The target is a sulfurtransferase from Gammaproteobacteria.

Target sequence: MAVSASVQLPDGRSLALDEHGYLTDWTAWDGAVAEALARVDGMELTEAHWQVIELLRDYYRQYEIAPPMRALVGALKRRRPDLASSRVLYRLFPEGPARQASRYAGLPIPVSCI

Starting minibinder: NQDVEKGRIETPDFSVELINILEEDGEKSWIFFVKDKNGKKYIIDYILNEKGELKGVEANAPLSEKAADELIELMRLIVKALQ

Predicted complex (target, then binder):
């Protein structure tokens, strides 16, 4: 069990994470945070990853919500239809696109409830 | 009083707006943006199976059973009006 209280950035910043490894202050996020969080998972963020991450942050600015999976797919169809399927998103984010991409985007954990 | 045919319903408890529709693997998702009377916001995926029957709903945050029941009915009315 890893207790993650913070993420260490190359520039010397130490940013708080919650008990699930999510950034607690989404406004403190920048690309270095995303890369640091992805590196913990052994992942290098490609252009396609960044498109999804940036879309999630735009979605959050508009709705103040990190979307569930199919809402993310639907939002991607306008900007990047080549990325807009569950299959492509699982290839990019194998541990779960909505959860994994939201974490790298510094956004709250999405919850599938009901 | 509602613009149901435009994908919107307002009640004393909720503001419900259809914001997207997509189909994937034979299932059809109707994506709703919802605000409750306290200003709390939700994105809800209203999921229909291949027969057009409600398979389930997924939301970005927990809903009480009462809220979920009411919202399901409101979303159903919008879906029916736009089919």
């Amino acid at each position: 069990m890893a207790v993650s209280a913070s993420v260490q950035l190359p520039d010397g910043r130490s940013l708080a994470l919650d008990e699930h490894g999510y950034l607690t202050d989404w406004t403190a996020w920048d690309g270095a945070v995303a890369e640091a969080l992805a590196r913990v998972d052994g992942m290098e963020l490609t252009e396609a990853h960044w498109q999804v991450i940036e879309l999630l942050r735009d979605y959050y600015r508009q709705y103040e919500i990190a979307p569930p999976m199919r809402a993310l797919v639907g939002a991607l169809k306008r900007r990047r239809p080549d990325l807009a399927s569950s299959r492509v998103l699982y290839r990019l984010f194998p541990e779960g696109p909505a959860r994994q991409a939201s974490r790298y985007a510094g956004l709250p954990i999405p919850v599938s409830c009901i | 009083n509602q613009d149901v045919e435009k994908g919107r319903i307002e009640t004393p408890d909720f503001s419900v707006e259809l914001i997207n529709i997509l189909e994937e693997d034979g299932e059809k998702s109707w994506i709703f943006f919802v605000k409750d009377k306290n200003g709390k916001k939700y994105i809800i995926d209203y999921i229909l199976n291949e027969k057009g029957e409600l398979k389930g709903v997924e939301a970005n945050a927990p809903l009480s059973e009462k809220a979920a029941d009411e919202l399901i009915e409101l979303m159903r009315l919008i879906v029916k009006a736009l089919q």

Every structure and every verdict on binding here comes from computation, not measurement.

The first candidate makes the substitution Ile43→Glu in the binder and is predicted to bind far more weakly than the starting design. Ile43, on the fourth strand, nestles among the target's Tyr59, Tyr63, Ile65 and Pro68, whereas the glutamate version cannot be placed reliably on the target. Burying a charge among these largely nonpolar side chains is probably too costly. The starting design remains the incumbent, the design on which the next candidate is built.

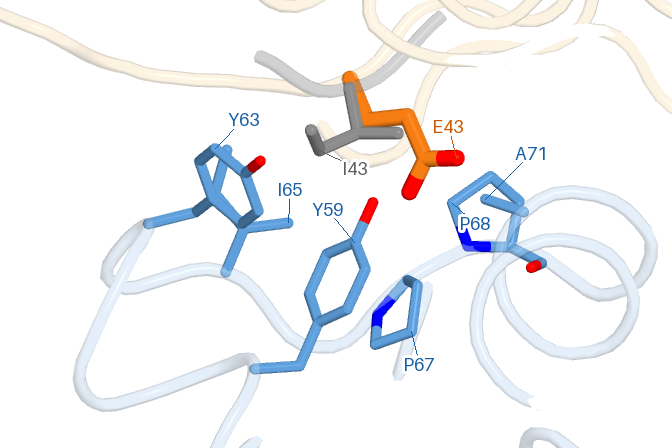
Ile43→Glu laid onto the earlier pose, with the old side chain in gray, the new one in orange and target residues, including Tyr59, Tyr63, Ile65 and Pro68, in blue. Dashes in these pictures mark polar contacts in a single prediction; only those that persist from model to model count as bonds in the text.

With Glu24→Gln/Ile43→Trp/Ala61→Leu, predicted binding is far weaker, and no dependable complex emerges. In the incumbent, Glu24 forms a salt bridge with target Arg70 and hydrogen bonds to target Ser86, while the binder's loop residue Ala61 grazes target Val111. Glutamine removes the charge, and tryptophan may overfill the space that suits isoleucine, but the effects cannot be separated.

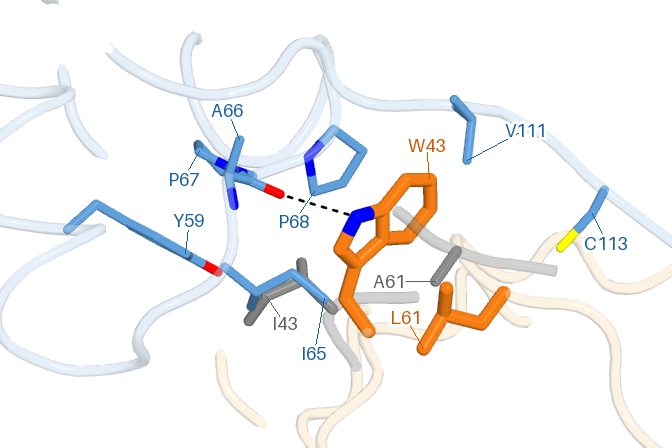
Ile43→Trp/Ala61→Leu, shown with target Tyr59, Ile65, Pro68 and Val111.

Lys41→Pro/Tyr42→Phe is predicted to bind about as tightly as the incumbent and is not kept. Proline gives up the lysine's salt bridge to target Glu64 but still rests against target Ile65, which either ring at binder position 42 only brushes. Meanwhile, binder Asn60 gains a hydrogen bond to the backbone of target Ala66 and contact with target Pro68, perhaps offsetting the lost charge pair.

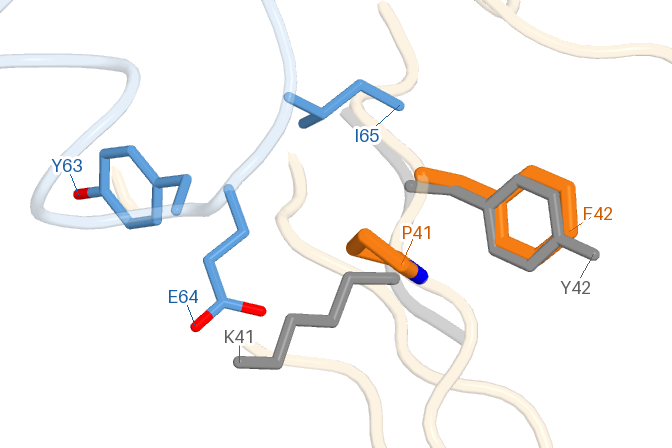
Lys41→Pro/Tyr42→Phe beside target Tyr63, Glu64 and Ile65.

The next candidate, Phe33→Gln/Glu58→Leu/Asn60→Asp, is predicted to bind much more weakly, and its position on the target is uncertain. Binder Phe33 had leaned on target Tyr63, and binder Asn60 had touched target Ile65 and paired backbones with target Val111. Glu58 had no regular partner. Losing the aromatic ring or putting a charge beside a nonpolar side chain could each be responsible.

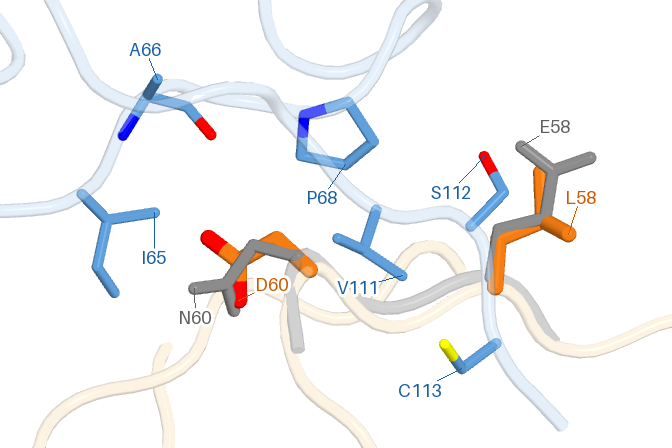
Glu58→Leu/Asn60→Asp laid onto the earlier pose, near target Ile65, Pro68, Val111 and Cys113.

Lys41→Pro/Glu58→Phe/Leu63→Tyr is predicted to bind far more tightly, and all three substitutions pass into the new incumbent. Pro41 lies against target Glu64 and Ile65. On the fifth strand, Phe58 reaches target Cys113, where glutamate had no lasting contact, while the binder's own position 63 stays off the interface. Since Pro41 appeared earlier in a neutral candidate, the added nonpolar contact at 58 is a plausible contributor, though it is not tested alone.

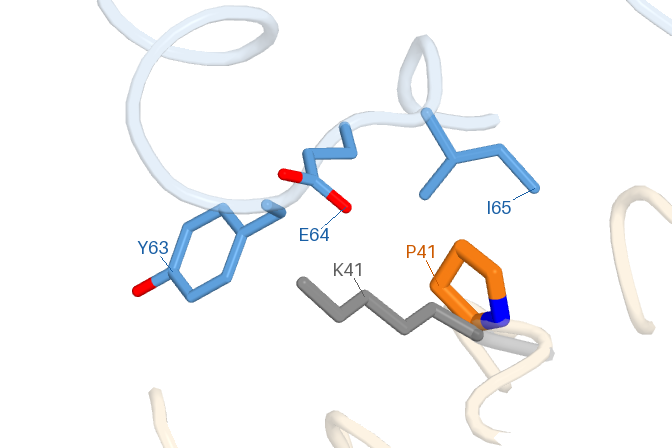
Lys41→Pro with target Tyr63, Glu64 and Ile65.

Against this incumbent, Asn20→Asp/Glu24→Gln/Gly56→Asn is predicted to bind more weakly. On the second strand, position 20 trades a hydrogen bond to the backbone of target Gly74 for a salt bridge with target Arg78. Gln24 loses the hydrogen bonds to target Ser86 and only skims target Arg70 and Val73, and binder Leu22 also lets go of that valine. Position 56 has no steady partner either way. The losses around position 24 may outweigh the new salt bridge, since a neutral amide generally accepts hydrogen bonds less strongly than a carboxylate.

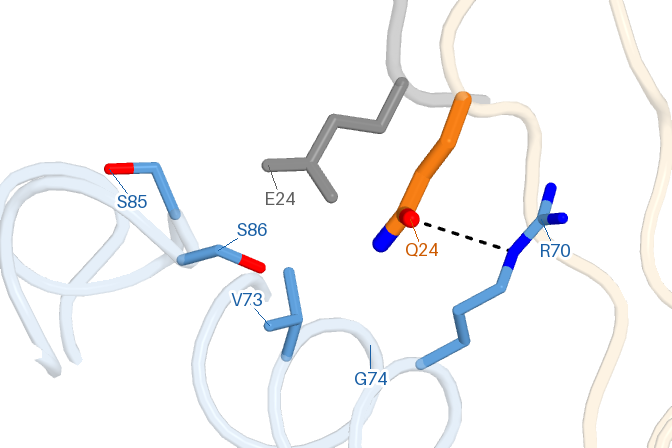
Glu24→Gln among target Arg70, Val73, Gly74, Ser85 and Ser86.

For Asn20→Met/Ala59→Ser/Asn60→His, the prediction is far weaker binding, with no trustworthy bound arrangement. The incumbent's Asn60 fits against target Ile65 and Pro68 and hydrogen bonds to the backbone of target Ala66, a fit that a histidine ring may not reproduce. Methionine also removes the amide that faced target Gly74, and serine adds a hydroxyl near target residues 111 to 113, so the cause remains open.

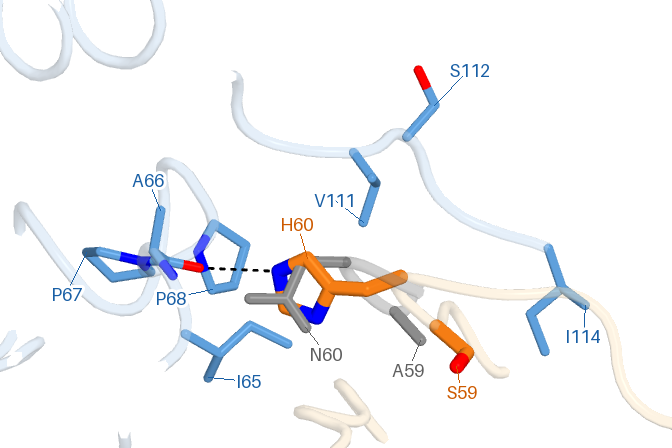
Ala59→Ser/Asn60→His with target Ile65, Ala66, Pro68, Val111 and Ser112.

Leu22→Tyr leaves predicted binding essentially unchanged, so leucine stays. This second-strand residue covers Val73, Gly74 and Lys77 on a target helix, and tyrosine extends the contact to target Arg70. Binder Asn20 gains a hydrogen bond to target Arg78, but binder Glu24 loses its bond to the backbone of target Ser86. The site seems to have room for a larger side chain without rewarding it.

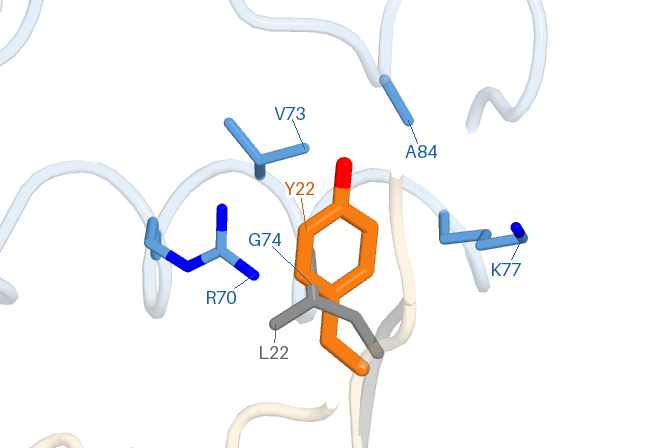
Leu22→Tyr against target Arg70, Val73, Gly74 and Lys77.

Phe33→Ser, on the third strand, is predicted to bind far more weakly. Serine still touches target Tyr63, and binder Lys35 even gains a salt bridge to target Glu64, so the pattern of contacts alone does not explain the drop. Most likely a small polar side chain cannot cover the tyrosine as a broad aromatic ring does.

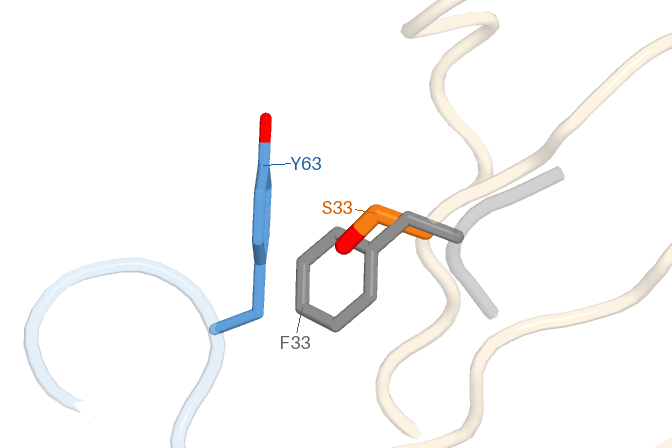
Phe33→Ser next to target Tyr63.

Tried alone, Asn20→Asp is predicted to bind more tightly and becomes the incumbent. The hydrogen bond to the backbone of target Gly74 gives way to simple contact with that residue, and binder Phe58 picks up target Pro68. The negative charge may suit the nearby target Arg78, although this model shows no salt bridge. The result suggests that the earlier candidate containing Asp20 was held back by its other substitutions.

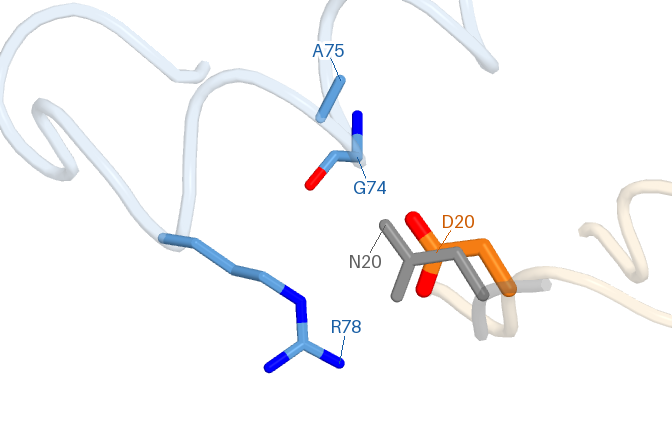
Asn20→Asp near target Gly74, Ala75 and Arg78.

Predicted binding becomes much weaker with Asp20→Tyr/Pro41→Met, and the binder finds no convincing placement. Asp20 had sat against target Gly74, and Pro41 against target Glu64 and Ile65. Both replacements are larger and tyrosine also removes a charge, so crowding or lost attraction could account for the result.

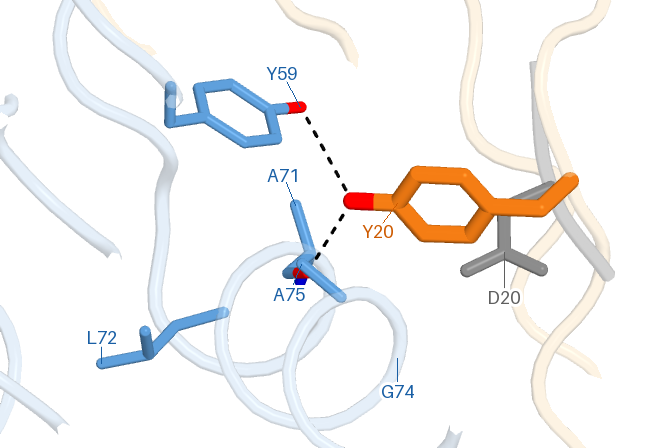
Asp20→Tyr with target Tyr59, Ala71, Gly74 and Ala75.

Asp45→Pro/Ala61→Gln/Pro62→Ala is predicted to bind much as the incumbent does and is set aside. Pro45 keeps contact with target Arg70 and adds target Pro68, while Gln61 settles against target Val111 and hydrogen bonds to the backbone of target Ser112. The target's Arg70 and Lys77 gain other contacts too, but binder Phe58 leaves Pro68 and position 62 loses its light touch on Val111. Extra contacts evidently need not mean tighter predicted binding.

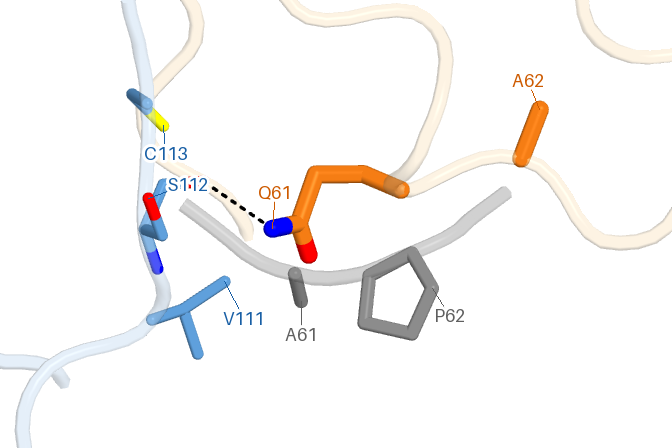
Ala61→Gln/Pro62→Ala by target Val111, Ser112 and Cys113, with the old binder laid onto the new pose.

A candidate carrying Ile31→Val/Ala61→Met is predicted to bind far more weakly, leaving no reliable complex to inspect. Ile31, on the third strand, had rested on target Ala71, and Ala61 lay at the fringe of target Pro110 and Val111. The shorter valine could leave a gap, or methionine could crowd the target loop, and this pair cannot distinguish the two.

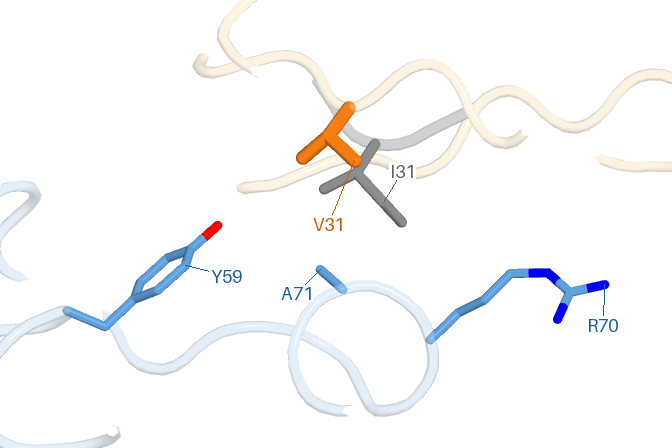
Ile31→Val alongside target Tyr59, Arg70 and Ala71.

Val57→Ile/Met75→Val is predicted to bind more tightly, and both substitutions are carried forward. Ile57 only just reaches target Cys113 and Ile114, and position 75, in the binder's second helix, has no steady target contact before or after. The new bonds appear elsewhere: binder Ala59 pairs backbones with target Cys113, and binder Asn60 adds hydrogen bonds to target Ser112 and the backbone of target Pro67. One or both substitutions may adjust the binder's internal packing so that its fifth strand lies better along the target's C-terminal tail.

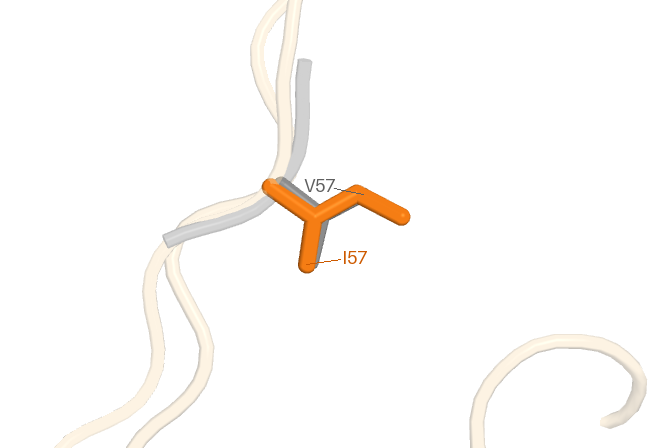
Val57→Ile, with no target residue close enough to be drawn.

Weaker binding is predicted for Glu24→Asp/Lys55→Phe. Aspartate keeps the charge but is one carbon shorter, and the hydrogen bonds to target Ser86 disappear. Along the same strand, Leu22 loses target Arg70 and Val73 and Glu23 loses its backbone hydrogen bond to target Lys77, although binder Ile47 gains contact with Arg70. Position 55 stays clear of the target, making inadequate reach at 24 the likelier explanation.

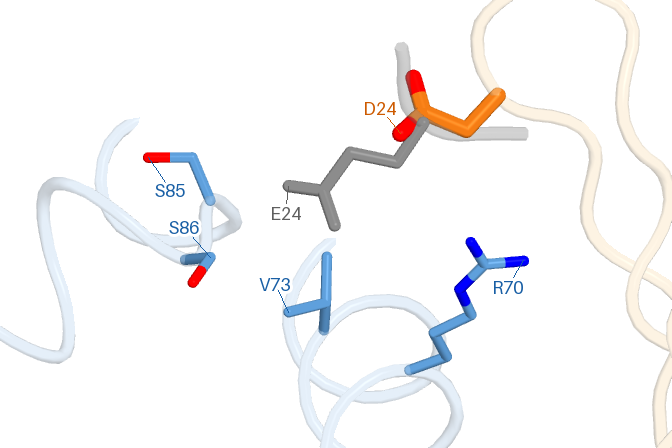
Glu24→Asp with target Arg70, Val73, Ser85 and Ser86.

Ser29→Thr/Ala61→Lys is predicted to bind more weakly than the incumbent. Threonine preserves serine's hydrogen bond and packing with target Arg70, but Lys61 loses the backbone pairing that alanine now makes with target Val111. Other contacts shift in both directions, with losses including a bond from binder Glu24 to target Ser86 and the contact of binder Ile43 with target Tyr63. The local changes point more toward lysine, without clearing threonine.

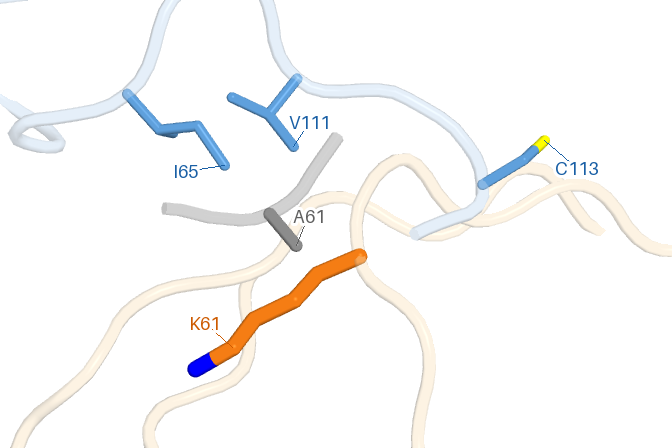
Ala61→Lys near target Ile65, Val111 and Cys113.

Glu17→Arg makes no appreciable difference to predicted binding and is not adopted. Glutamate has no consistent target contact, and arginine merely brushes target Tyr63, while binder Ser29 loses its hydrogen bond to target Arg70. This second-strand position is probably peripheral enough to accept either charge.

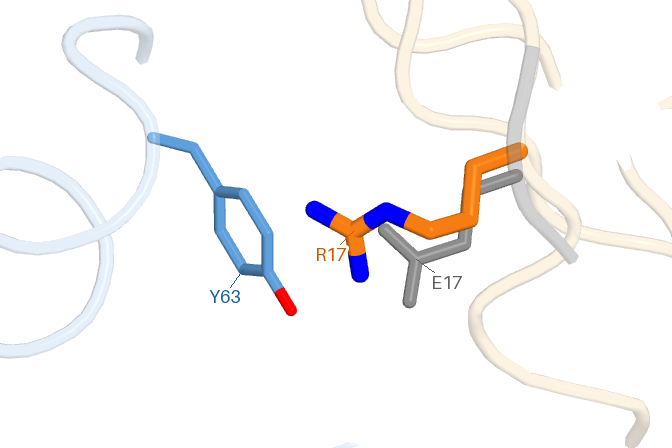
Glu17→Arg beside target Tyr63.

With Pro41→Trp/Ala59→Glu, the binder is predicted to bind far more weakly and has no well-defined place on the target. Tryptophan may be too bulky where proline met target Glu64 and Ile65. Equally, a long charged side chain at 59 may prevent the close approach needed for backbone pairing with target Cys113.

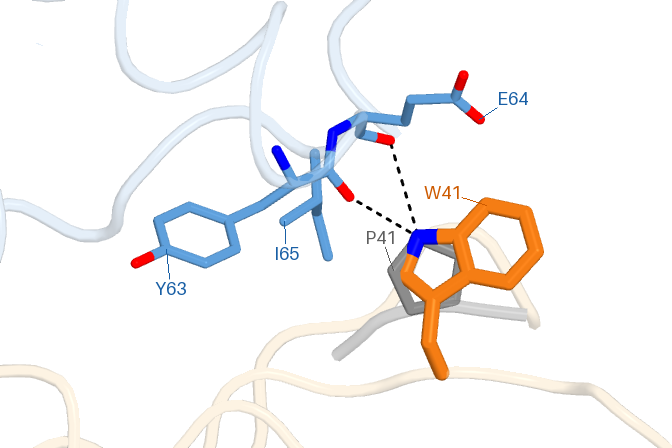
Pro41→Trp with target Tyr63, Glu64 and Ile65.

Glu17→Arg/Asn38→Asp/Ala61→Lys is predicted to bind more weakly. Arg17 again grazes target Tyr63, and loop position 38 remains away from the interface. Lys61 once more replaces the backbone hydrogen bond to target Val111 with glancing contacts along the tail. Because Arg17 was neutral alone and both Lys61 candidates lose this bond, lysine is the leading suspect.

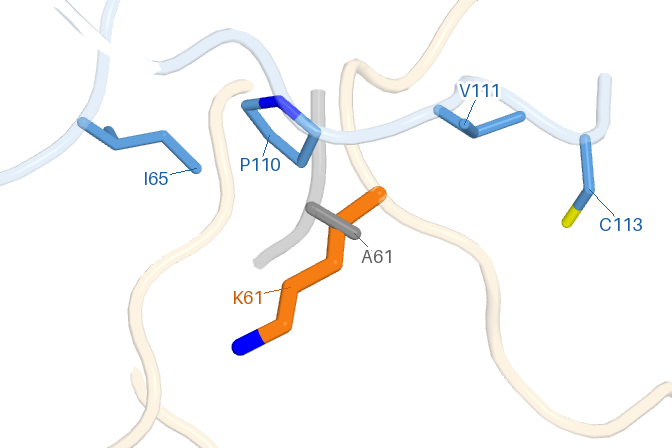
Ala61→Lys with target Ile65, Pro110, Val111 and Cys113.

The best design overall is the incumbent carrying Asn20→Asp/Lys41→Pro/Val57→Ile/Glu58→Phe/Leu63→Tyr/Met75→Val. It is predicted to bind far more tightly than the starting design, and its interface is modelled with confidence.

Final sequence: NQDVEKGRIETPDFSVELIDILEEDGEKSWIFFVKDKNGKPYIIDYILNEKGELKGIFANAPYSEKAADELIELVRLIVKALQ

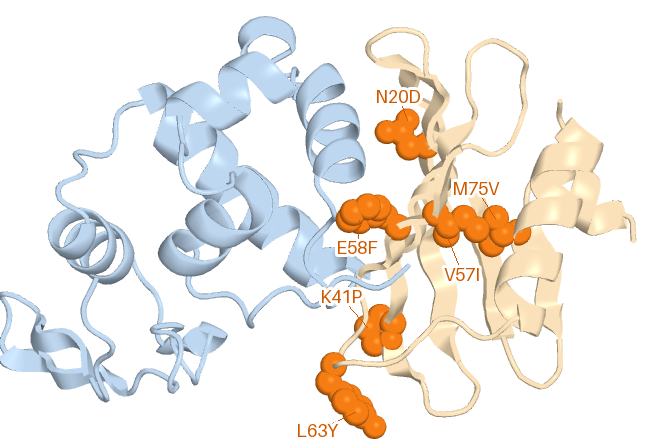
The whole final complex, with the target in pale blue, the binder in pale orange and the side chains that differ from the start as orange spheres.

For this target, the predictions favor a nonpolar center on the binder's sheet. Binder Ile43 fits among target Tyr59, Tyr63, Ile65 and Pro68, binder Phe33 and Ile19 cover target Tyr63, and binder Ile31 meets target Ala71. The clearest warnings are a charge at 43 and a small polar residue at 33, each enough alone to weaken predicted binding greatly. Compact proline is accepted at 41, while methionine and tryptophan appear there only in much weaker predicted binders.

Along the target helix, the predictions favor acidic and polar side chains of suitable length. In the final model, binder Asp20 pairs with target Arg78, binder Glu27 and Ser29 hold target Arg70, and binder Glu24 reaches beyond the helix to target Ser86, which neither glutamine nor aspartate manages. Binder position 22 accepts either leucine or tyrosine.

At the target's tail, they favor close backbone pairing, with small alanines at binder positions 59 and 61 bonding to target Cys113 and Val111. Between them, Asn60 links target Ser112 to the backbone of target Ala66 and Pro67, while binder Phe58 lays an aromatic ring against Ser112. The evidence here comes from combined substitutions, but it argues for keeping Asn60, retaining the Ile57 and Val75 pair that seems to support the strand, and avoiding long charged side chains at 59 and 61.